# Varying a minibinder against a YraN family protein

The target was a YraN family protein from Coriobacteriia.

Target sequence: MTTDERCKDMEFDPVQVVARYFETKGYDILERGWSCPRGGADIIARDGGDIVFAVATESTDNALWDRALARLNKAAARYEVPEGLSPRFDIVWVKFNQAFGNEVRLIHYRGVSQE

Starting binder sequence: DEEEEVVVTIYDIEALPKHPLPFEEVLKRASSTIRTRFKKSKGESIAEAALAFLFLLAYMRSR

A model of the two together, with the target as the first chain:
Amino acid sequence: MTTDERCKDMEFDPVQVVARYFETKGYDILERGWSCPRGGADIIARDGGDIVFAVATESTDNALWDRALARLNKAAARYEVPEGLSPRFDIVWVKFNQAFGNEVRLIHYRGVSQE
Amino acid sequence: DEEEEVVVTIYDIEALPKHPLPFEEVLKRASSTIRTRFKKSKGESIAEAALAFLFLLAYMRSR
């Protein structure tokens, strides 16, 4: 077993990648892996006047996205939000793809809405 | 061959839809796109290289 192979096998964590990405955007990370009954967020962060409840995912499955939004909604109802901040829900899709030139691709969907 | 290149591509979308978009729509709707190619260190996984790049990017923005 080589160090390269162990690192690749052990290191990809979408939440870690997205947390670092949020830091590049200037967000202040408040929570990672926060949960409550029937709810949770992979990351809770402050972006200026917004409090962001976010999911980091490798999936494009619509049902998983629906469940993620429902969980974020529950988290927002339970989290003690500082006065003056507006809730925002984000989904950040991230995946690495070795077949096409070792690409890490990140798609940040800011302000997803429930309908 | 021992120098692997890594590309980190970041698309930022103001999301009106609640489901994933086809990639052609991502390209059309992205409000910003960052695409960077760099060489990763030996012994570093692709995920580790991407995280290191993102950390450097955040540091450079703070200067």
């Amino acid at each position: 077993m080589t160090t390269d192979e162990r690192c690749k096998d052990m290191e990809f964590d979408p939440v870690q990648v997205v947390a670092r990405y949020f830091e590049t955007k200037g967000y202040d990370i408040l929570e990672r892996g926060w949960s409550c009954p029937r709810g949770g967020a992979d990351i809770i962060a402050r972006d200026g006047g917004d409090i962001v409840f976010a999911v980091a995912t490798e999936s494009t499955d619509n049902a998983l996205w629906d469940r993620a939004l429902a969980r974020l909604n529950k988290a927002a109802a339970r989290y003690e939000v500082p006065e003056g901040l507006s809730p925002r829900f984000d989904i950040v899709w991230v995946k690495f793809n070795q077949a096409f030139g070792n690409e890490v691709r990140l798609i940040h969907y800011r302000g997803v809405s429930q309908e | 061959d021992e120098e692997e290149e890594v590309v980190v591509t970041i698309y930022d979308i103001e999301a009106l839809p609640k489901h994933p978009l086809p990639f052609e729509e991502v390209l059309k709707r992205a409000s910003s796109t960052i695409r960077t190619r760099f060489k990763k260190s030996k012994g570093e996984s692709i995920a580790e290289a991407a995280l290191a790049f993102l950390f450097l990017l955040a540091y450079m923005r703070s200067r």

Nothing here was measured in a lab: every structure and every verdict on a change came from computational prediction.

## His19→Arg

Changing the binder's loop residue His19 to Arg was predicted to be neutral. The histidine had rested against target Asn62 and hydrogen-bonded to target Asp66. Arginine kept the first contact and turned the second into a salt bridge, so it probably filled much the same role. The starting design remained the running best.

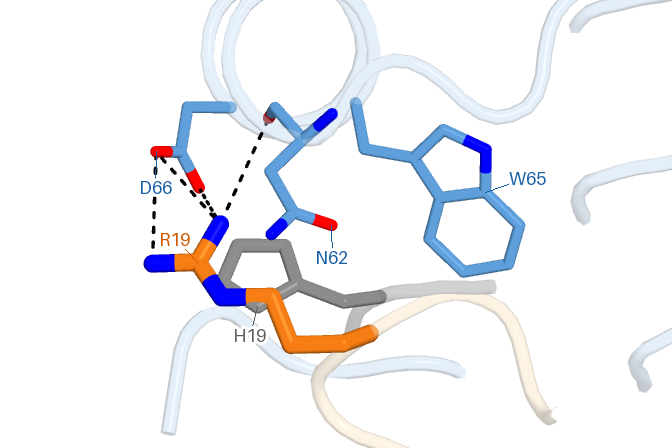
His19→Arg, with the old side chain in gray, the new one in orange and target Asn62, Trp65 and Asp66 in blue. Here and below, any dashes link polar atoms that lie close in one sampled model; only those that persist from model to model count as bonds in the text.

## Ile13→Trp and Leu54→Gln

Together, Ile13→Trp in the binder's first strand and Leu54→Gln in its second helix scored far below the running best. Ile13 had touched target Ile107 and Tyr109 while pairing its backbone with His108 and Arg110, and Leu54 had lain against target Arg20. The variant could not be placed reliably on the target. Tryptophan may have been too bulky or glutamine too polar, but neither change was tested alone.

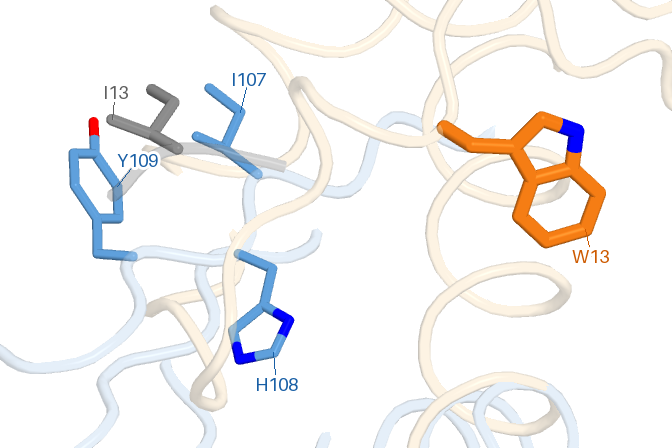
Ile13→Trp overlaid on the earlier pose, beside target Ile107, His108 and Tyr109.

## Glu48→Ala

Glu48→Ala, in the second helix, left predicted binding about the same and was not kept. The glutamate had sat near target Glu11, another negative charge, whereas alanine made no consistent contact. Removing a like-charge pair can help, but this one apparently cost little.

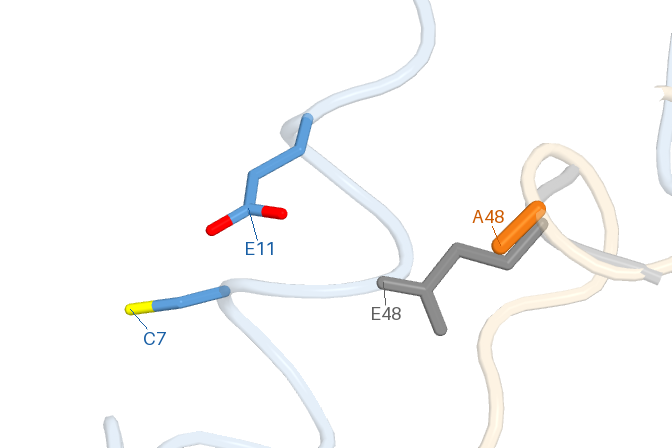
Glu48→Ala near target Cys7 and Glu11.

## Glu5→Gln and Leu51→Ile

The pair Glu5→Gln and Leu51→Ile was predicted to be tolerated, with no gain. In the first strand, position 5 bonded to target Asn102 through its backbone, which glutamine could do equally well. In the second helix, isoleucine met target Gln16 and Val17 just as leucine had. Neither conservative change was carried forward.

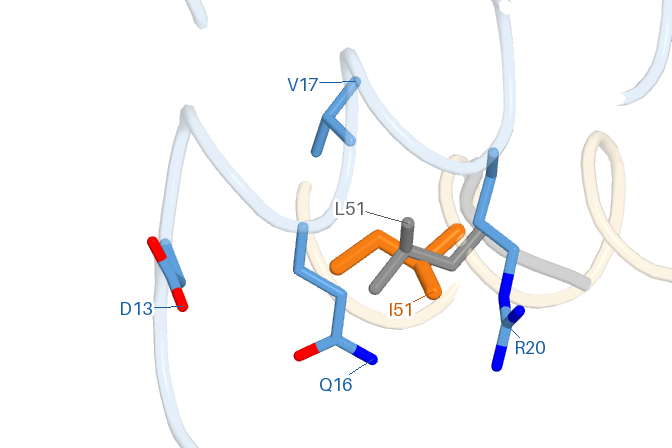
Leu51→Ile among target Asp13, Gln16, Val17 and Arg20.

## Asp12→Glu

Asp12→Glu, in the first strand, brought a large predicted gain and became the running best. Aspartate had formed salt bridges with target Lys25 and Arg110. Glutamate kept the Lys25 bridge, gave up Arg110 and added a hydrogen bond to target Tyr21. Nearby, binder Leu16 settled against target Leu69, Phe89 and Ile91, while binder Ile13 lost touch with target Ile107.

The charge was unchanged, so the benefit probably came from reach. One extra methylene group may have let the acid meet its partners while the adjoining loop sat more comfortably.

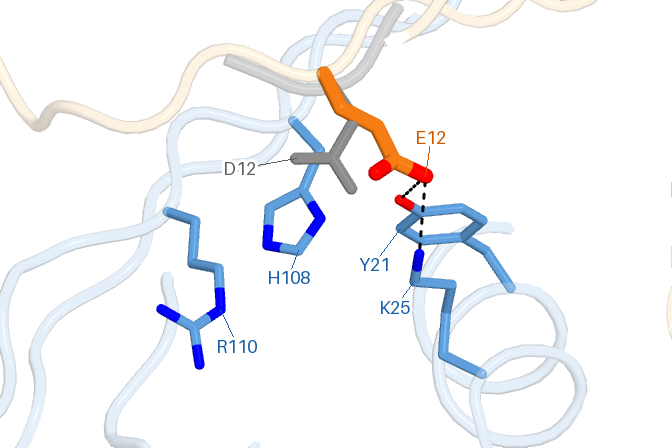
Asp12→Glu with target Tyr21, Lys25, His108 and Arg110.

## Leu16→Pro

With Glu12 now in place, the loop change Leu16→Pro scored level with the running best and was not adopted. Proline traded leucine's contacts with target Leu69, Phe89 and Ile91 for Tyr109, Arg110 and Val112. Binder Glu12 also lost its bond to target Tyr21 and picked up a salt bridge to Arg110. The region seemed to have two comparable arrangements, so neither the leucine's hydrophobic patch nor the Tyr21 bond looked indispensable.

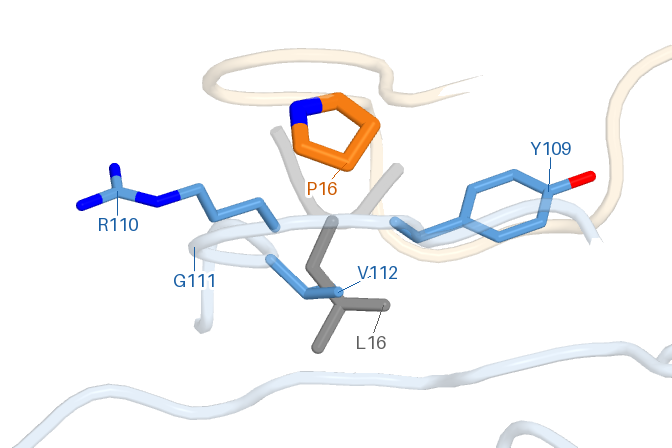
Leu16→Pro by target Tyr109, Arg110, Gly111 and Val112, with the old binder overlaid on the new pose.

## Ala15→Gly and Leu21→Arg

Predicted binding was weaker with the two loop changes Ala15→Gly and Leu21→Arg. Glycine preserved the backbone hydrogen bond to target Arg110. Leu21 had both leaned on target Tyr109 and bonded to it through the backbone, but arginine only grazed it, and binder His19 lost its contacts too. A poorer fit against the aromatic ring, a floppier loop or both could have been responsible.

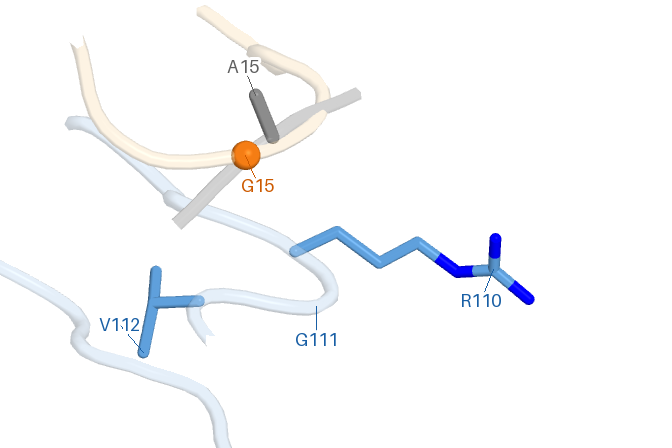
Ala15→Gly alongside target Arg110, Gly111 and Val112.

## Pro17→Gly and His19→Pro

Combining Pro17→Gly with His19→Pro in the same loop was predicted to be deleterious. Pro17 had made a backbone hydrogen bond to target Trp65 and touched Tyr109; glycine held neither. The new Pro19 lay against target Trp65, Tyr109 and Val112, but had no side-chain donor to replace histidine's bond to Asp66. Moving the rigid proline probably reshaped the loop, since binder Leu16 also left its patch.

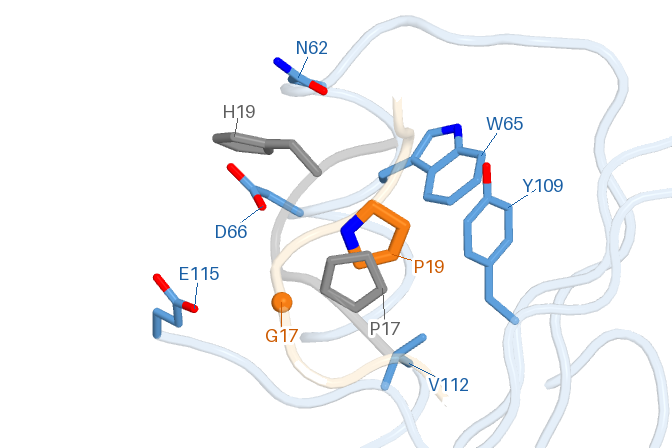
Pro17→Gly and His19→Pro amid target Asn62, Trp65, Asp66, Tyr109 and Val112.

## Ala58→Asn

Ala58→Asn, late in the second helix, was predicted to be neutral and was left behind. Both side chains rested on target Thr24, and binder Arg61 gained a hydrogen bond to that residue's backbone. This edge of the interface seemed to have room for a somewhat larger, polar group without rewarding it.

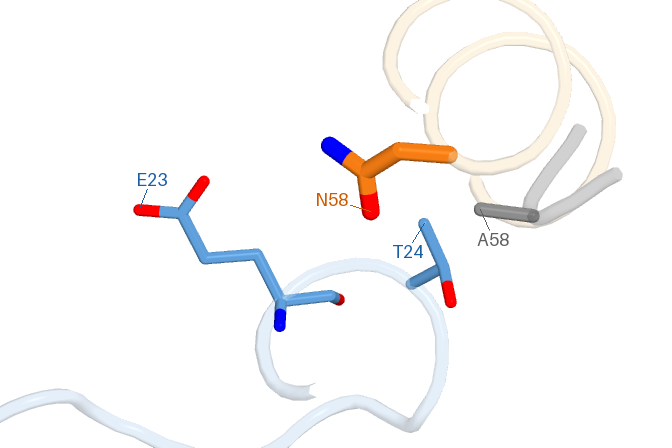
Ala58→Asn next to target Glu23 and Thr24.

## Pro17→Val and Ile46→Val

A large predicted loss followed from Pro17→Val in the loop and Ile46→Val in the second helix. In the running best, Pro17 met target Trp65 and Tyr109, while Ile46 met target Phe96, Gln98 and Asn102. No dependable pose emerged for the variant. Freeing the loop's backbone and shortening a hydrophobic side chain might each have hurt, but their shares could not be separated.

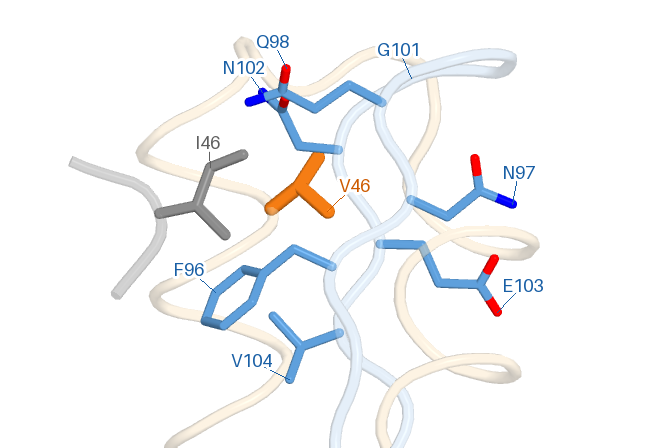
Ile46→Val superimposed on the earlier pose, near target residues including Phe96, Gln98 and Asn102.

## Tyr11→Pro

On its own, Tyr11→Pro in the first strand was predicted to be severely damaging. Tyrosine had lain across target Arg105 and Ile107, with its backbone hydrogen-bonded to Leu106 and His108. The proline variant had no trustworthy placement. Proline lacks a backbone NH and fits poorly within a paired strand, so it probably broke the pairing as well as removing the aromatic contact.

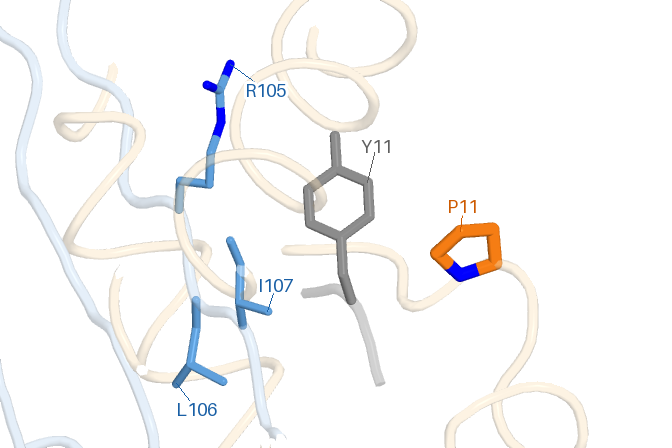
Tyr11→Pro laid over the earlier pose, with target Arg105, Leu106 and Ile107.

## Phe55→Val

Phe55→Val, in the second helix, scored about the same as the running best and was not retained. Phenylalanine had only brushed target Arg20, and the smaller valine sat against the same residue. The large ring evidently added little there.

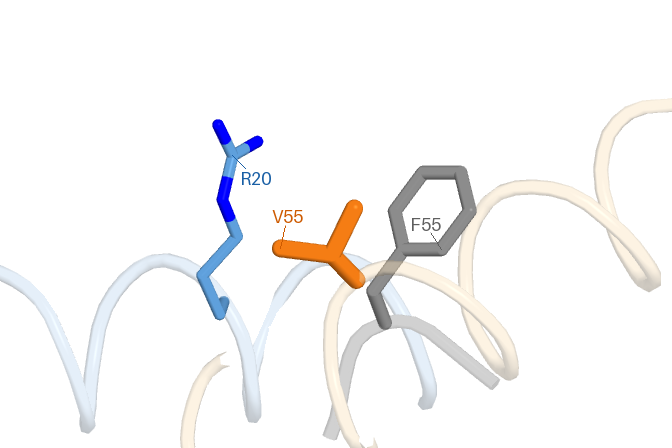
Phe55→Val beside target Arg20, with the old binder placed on the new pose.

## Val7→Glu and His19→Pro

Predicted binding was much weaker when Val7→Glu in the first strand accompanied His19→Pro in the loop. Position 7 kept its backbone bonds to target Asn102 and Val104, but now put a negative charge near target Glu103. Proline touched target Trp65 in place of histidine's partners, Asn62 and Asp66, and binder Leu16 lost its hydrophobic contacts. Charge repulsion and a distorted loop were both plausible causes.

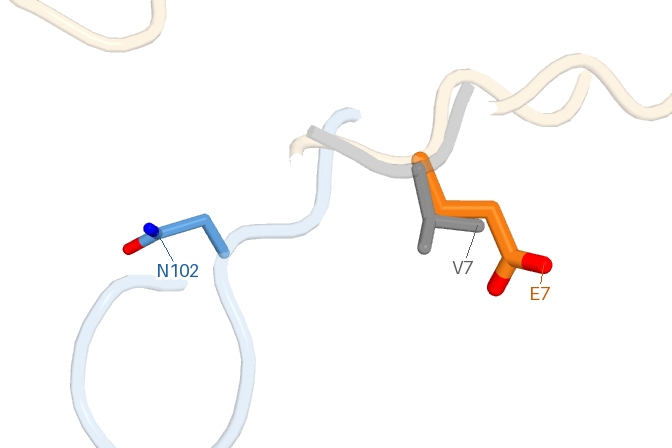
Val7→Glu with target Asn102.

## Glu4→Thr

The single change Glu4→Thr, early in the first strand, scored far below the running best. Glutamate had hydrogen-bonded to target Asn102, which the shorter threonine scarcely reached. That bond may have helped pin the end of the strand. Binder Leu16, far along the chain, also came away from target Leu69, Phe89 and Ile91, though the contacts did not fully explain so large a loss.

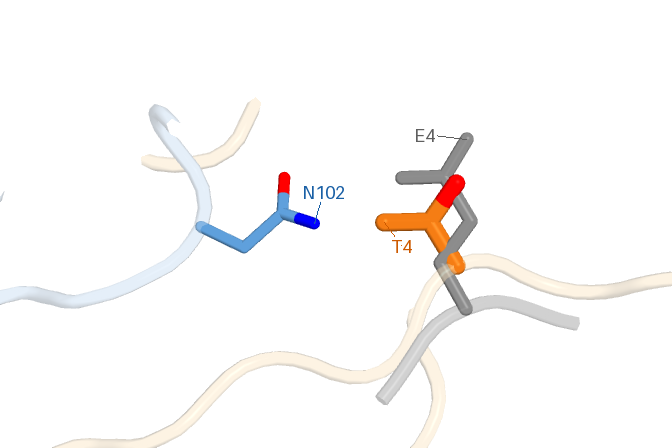
Glu4→Thr near target Asn102.

## Glu5→Asp and Val6→Ile

Next along the strand, Glu5→Asp and Val6→Ile were together predicted to be tolerated. Aspartate made a backbone hydrogen bond to target Asn102, where glutamate had been in only faint contact, and isoleucine touched Asn102 as valine had. Each change preserved the character of its side chain, which probably explained the even result. The running best stayed as it was.

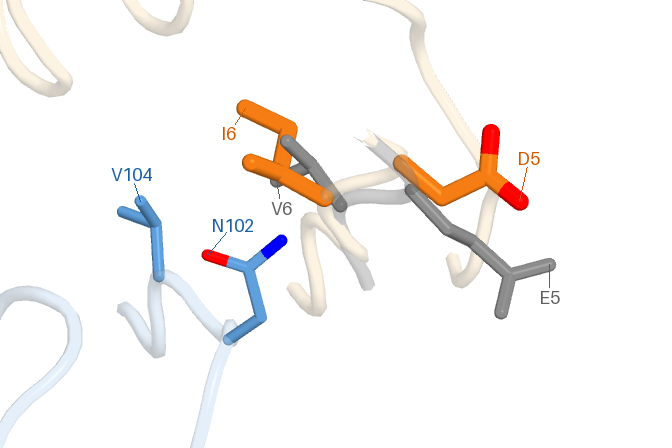
Glu5→Asp and Val6→Ile by target Asn102 and Val104.

## Ala50→Val and Phe55→Ala

In the second helix, the pair Ala50→Val and Phe55→Ala was predicted to be beneficial, and both joined Glu12 in the running best. Ala50 had rested on target Val104, while valine lightly touched both Val17 and Val104 of the target. Position 55 only skimmed target Arg20 before and after, and binder Arg61 gained a contact with target Lys25.

Redistributing bulk may have seated the helix better. The modest contact differences did not clearly account for the gain, however, and neither change could take the credit alone.

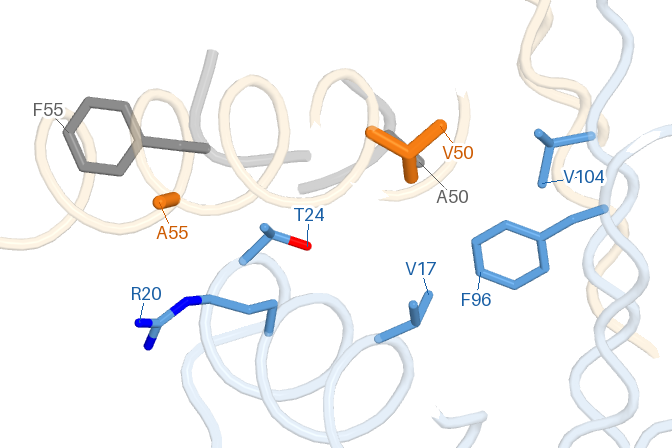
Ala50→Val and Phe55→Ala with target Val17, Arg20, Thr24, Phe96 and Val104.

## Val7→Glu and Tyr11→Lys

Against the new running best, the first-strand changes Val7→Glu and Tyr11→Lys produced a large predicted loss. Both positions kept their backbone hydrogen bonds. Glu7 again sat near target Glu103, though, and lysine lost tyrosine's contacts with target Arg105 and Ile107. Binder His19, Leu21 and Phe23 each lost an interaction as well. Strand pairing alone was apparently not enough without suitable side chains along it.

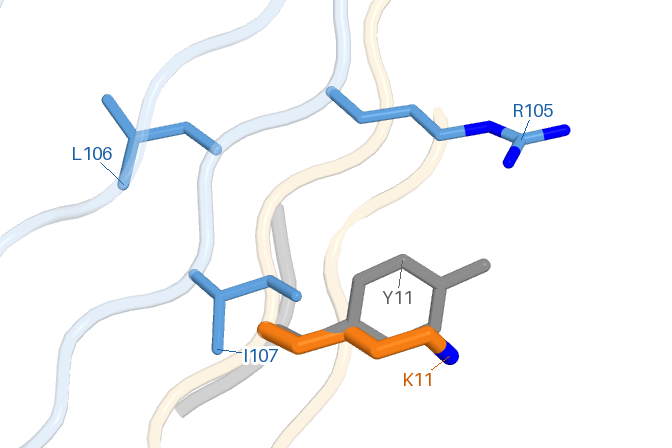
Tyr11→Lys across from target Arg105, Leu106 and Ile107.

## Tyr11→Glu and His19→Ser

Tyr11→Glu in the strand, with His19→Ser in the loop, was predicted to be strongly deleterious. The binder shifted on the target. Position 11 lost its backbone pairing and its contacts with target Arg105 and Ile107, touching Gly101 instead, while serine found no lasting replacement for target Asn62 and Asp66. An acid might have seemed a natural partner for Arg105, but no such salt bridge appeared.

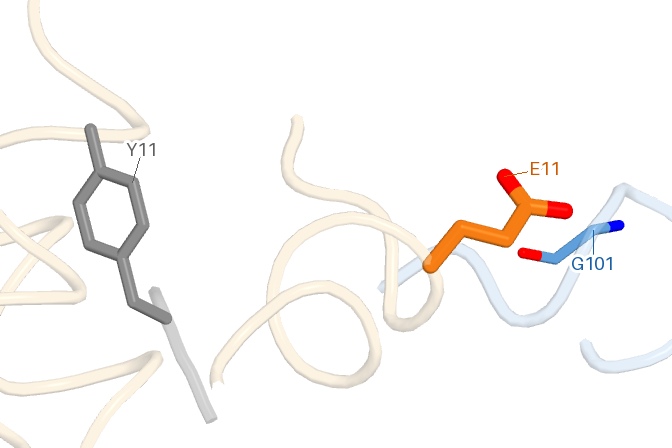
Tyr11→Glu and target Gly101, with the old binder superimposed on the new pose.

## His19→Ala and Pro20→Gly

The loop variant carrying His19→Ala and Pro20→Gly scored below the running best. Alanine touched target Trp65 but gave up Asn62 and the hydrogen bond to Asp66. Glycine kept neither of proline's contacts with target Thr60 and Trp65. Trimming both side chains probably left the loop with less grip and more freedom to move.

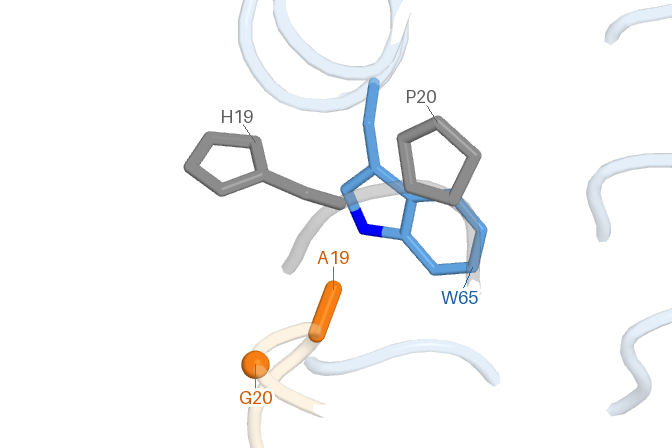
His19→Ala and Pro20→Gly near target Trp65, with the old binder laid over the new pose.

## The best design

The best design overall carried Asp12→Glu, Ala50→Val and Phe55→Ala. It scored far above the start, and its interface was predicted with confidence.

Final binder sequence: DEEEEVVVTIYEIEALPKHPLPFEEVLKRASSTIRTRFKKSKGESIAEAVLAFLALLAYMRSR

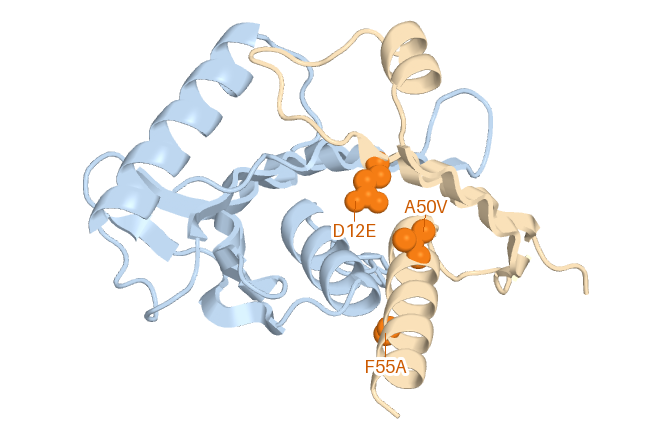
The final complex, with the target in pale blue, the binder in pale orange and the side chains changed by Asp12→Glu, Ala50→Val and Phe55→Ala as orange spheres.

## What this target wants from a binder

The predictions favored a binder whose first strand paired with the target from Asn102 to Arg110, through the backbones of binder positions 7, 9, 11 and 13. Single changes gave the clearest guidance on its side chains. Glutamate did far better than aspartate at position 12, near target Lys25, and far better than threonine at position 4, near target Asn102. Tyrosine suited position 11, over target Arg105 and Ile107. Every variant that replaced it fared far worse, although only proline was tested alone.

In the following loop, the predictions favored keeping Pro17, Pro20 and a hydrophobic Leu21 around target Trp65 and Tyr109, though that evidence came from paired changes. Position 19 accepted histidine or arginine, both able to bond to target Asp66, and position 16 accepted leucine or proline.

The second helix presented mostly hydrophobic side chains, with binder Ile46, Ala47, Leu51, Leu54 and Leu57 meeting the target. Valine at 50 with alanine at 55 was predicted to be advantageous as a pair, while the changes at 48, 51 and 58 made little difference.

The predictions argued most directly against proline at position 11 and threonine at position 4. With less certainty about individual blame, they also disfavored an acid at position 7 beside target Glu103, glycines in the loop, and the combinations of Trp13 with Gln54 and of Val17 with Val46 in the binder.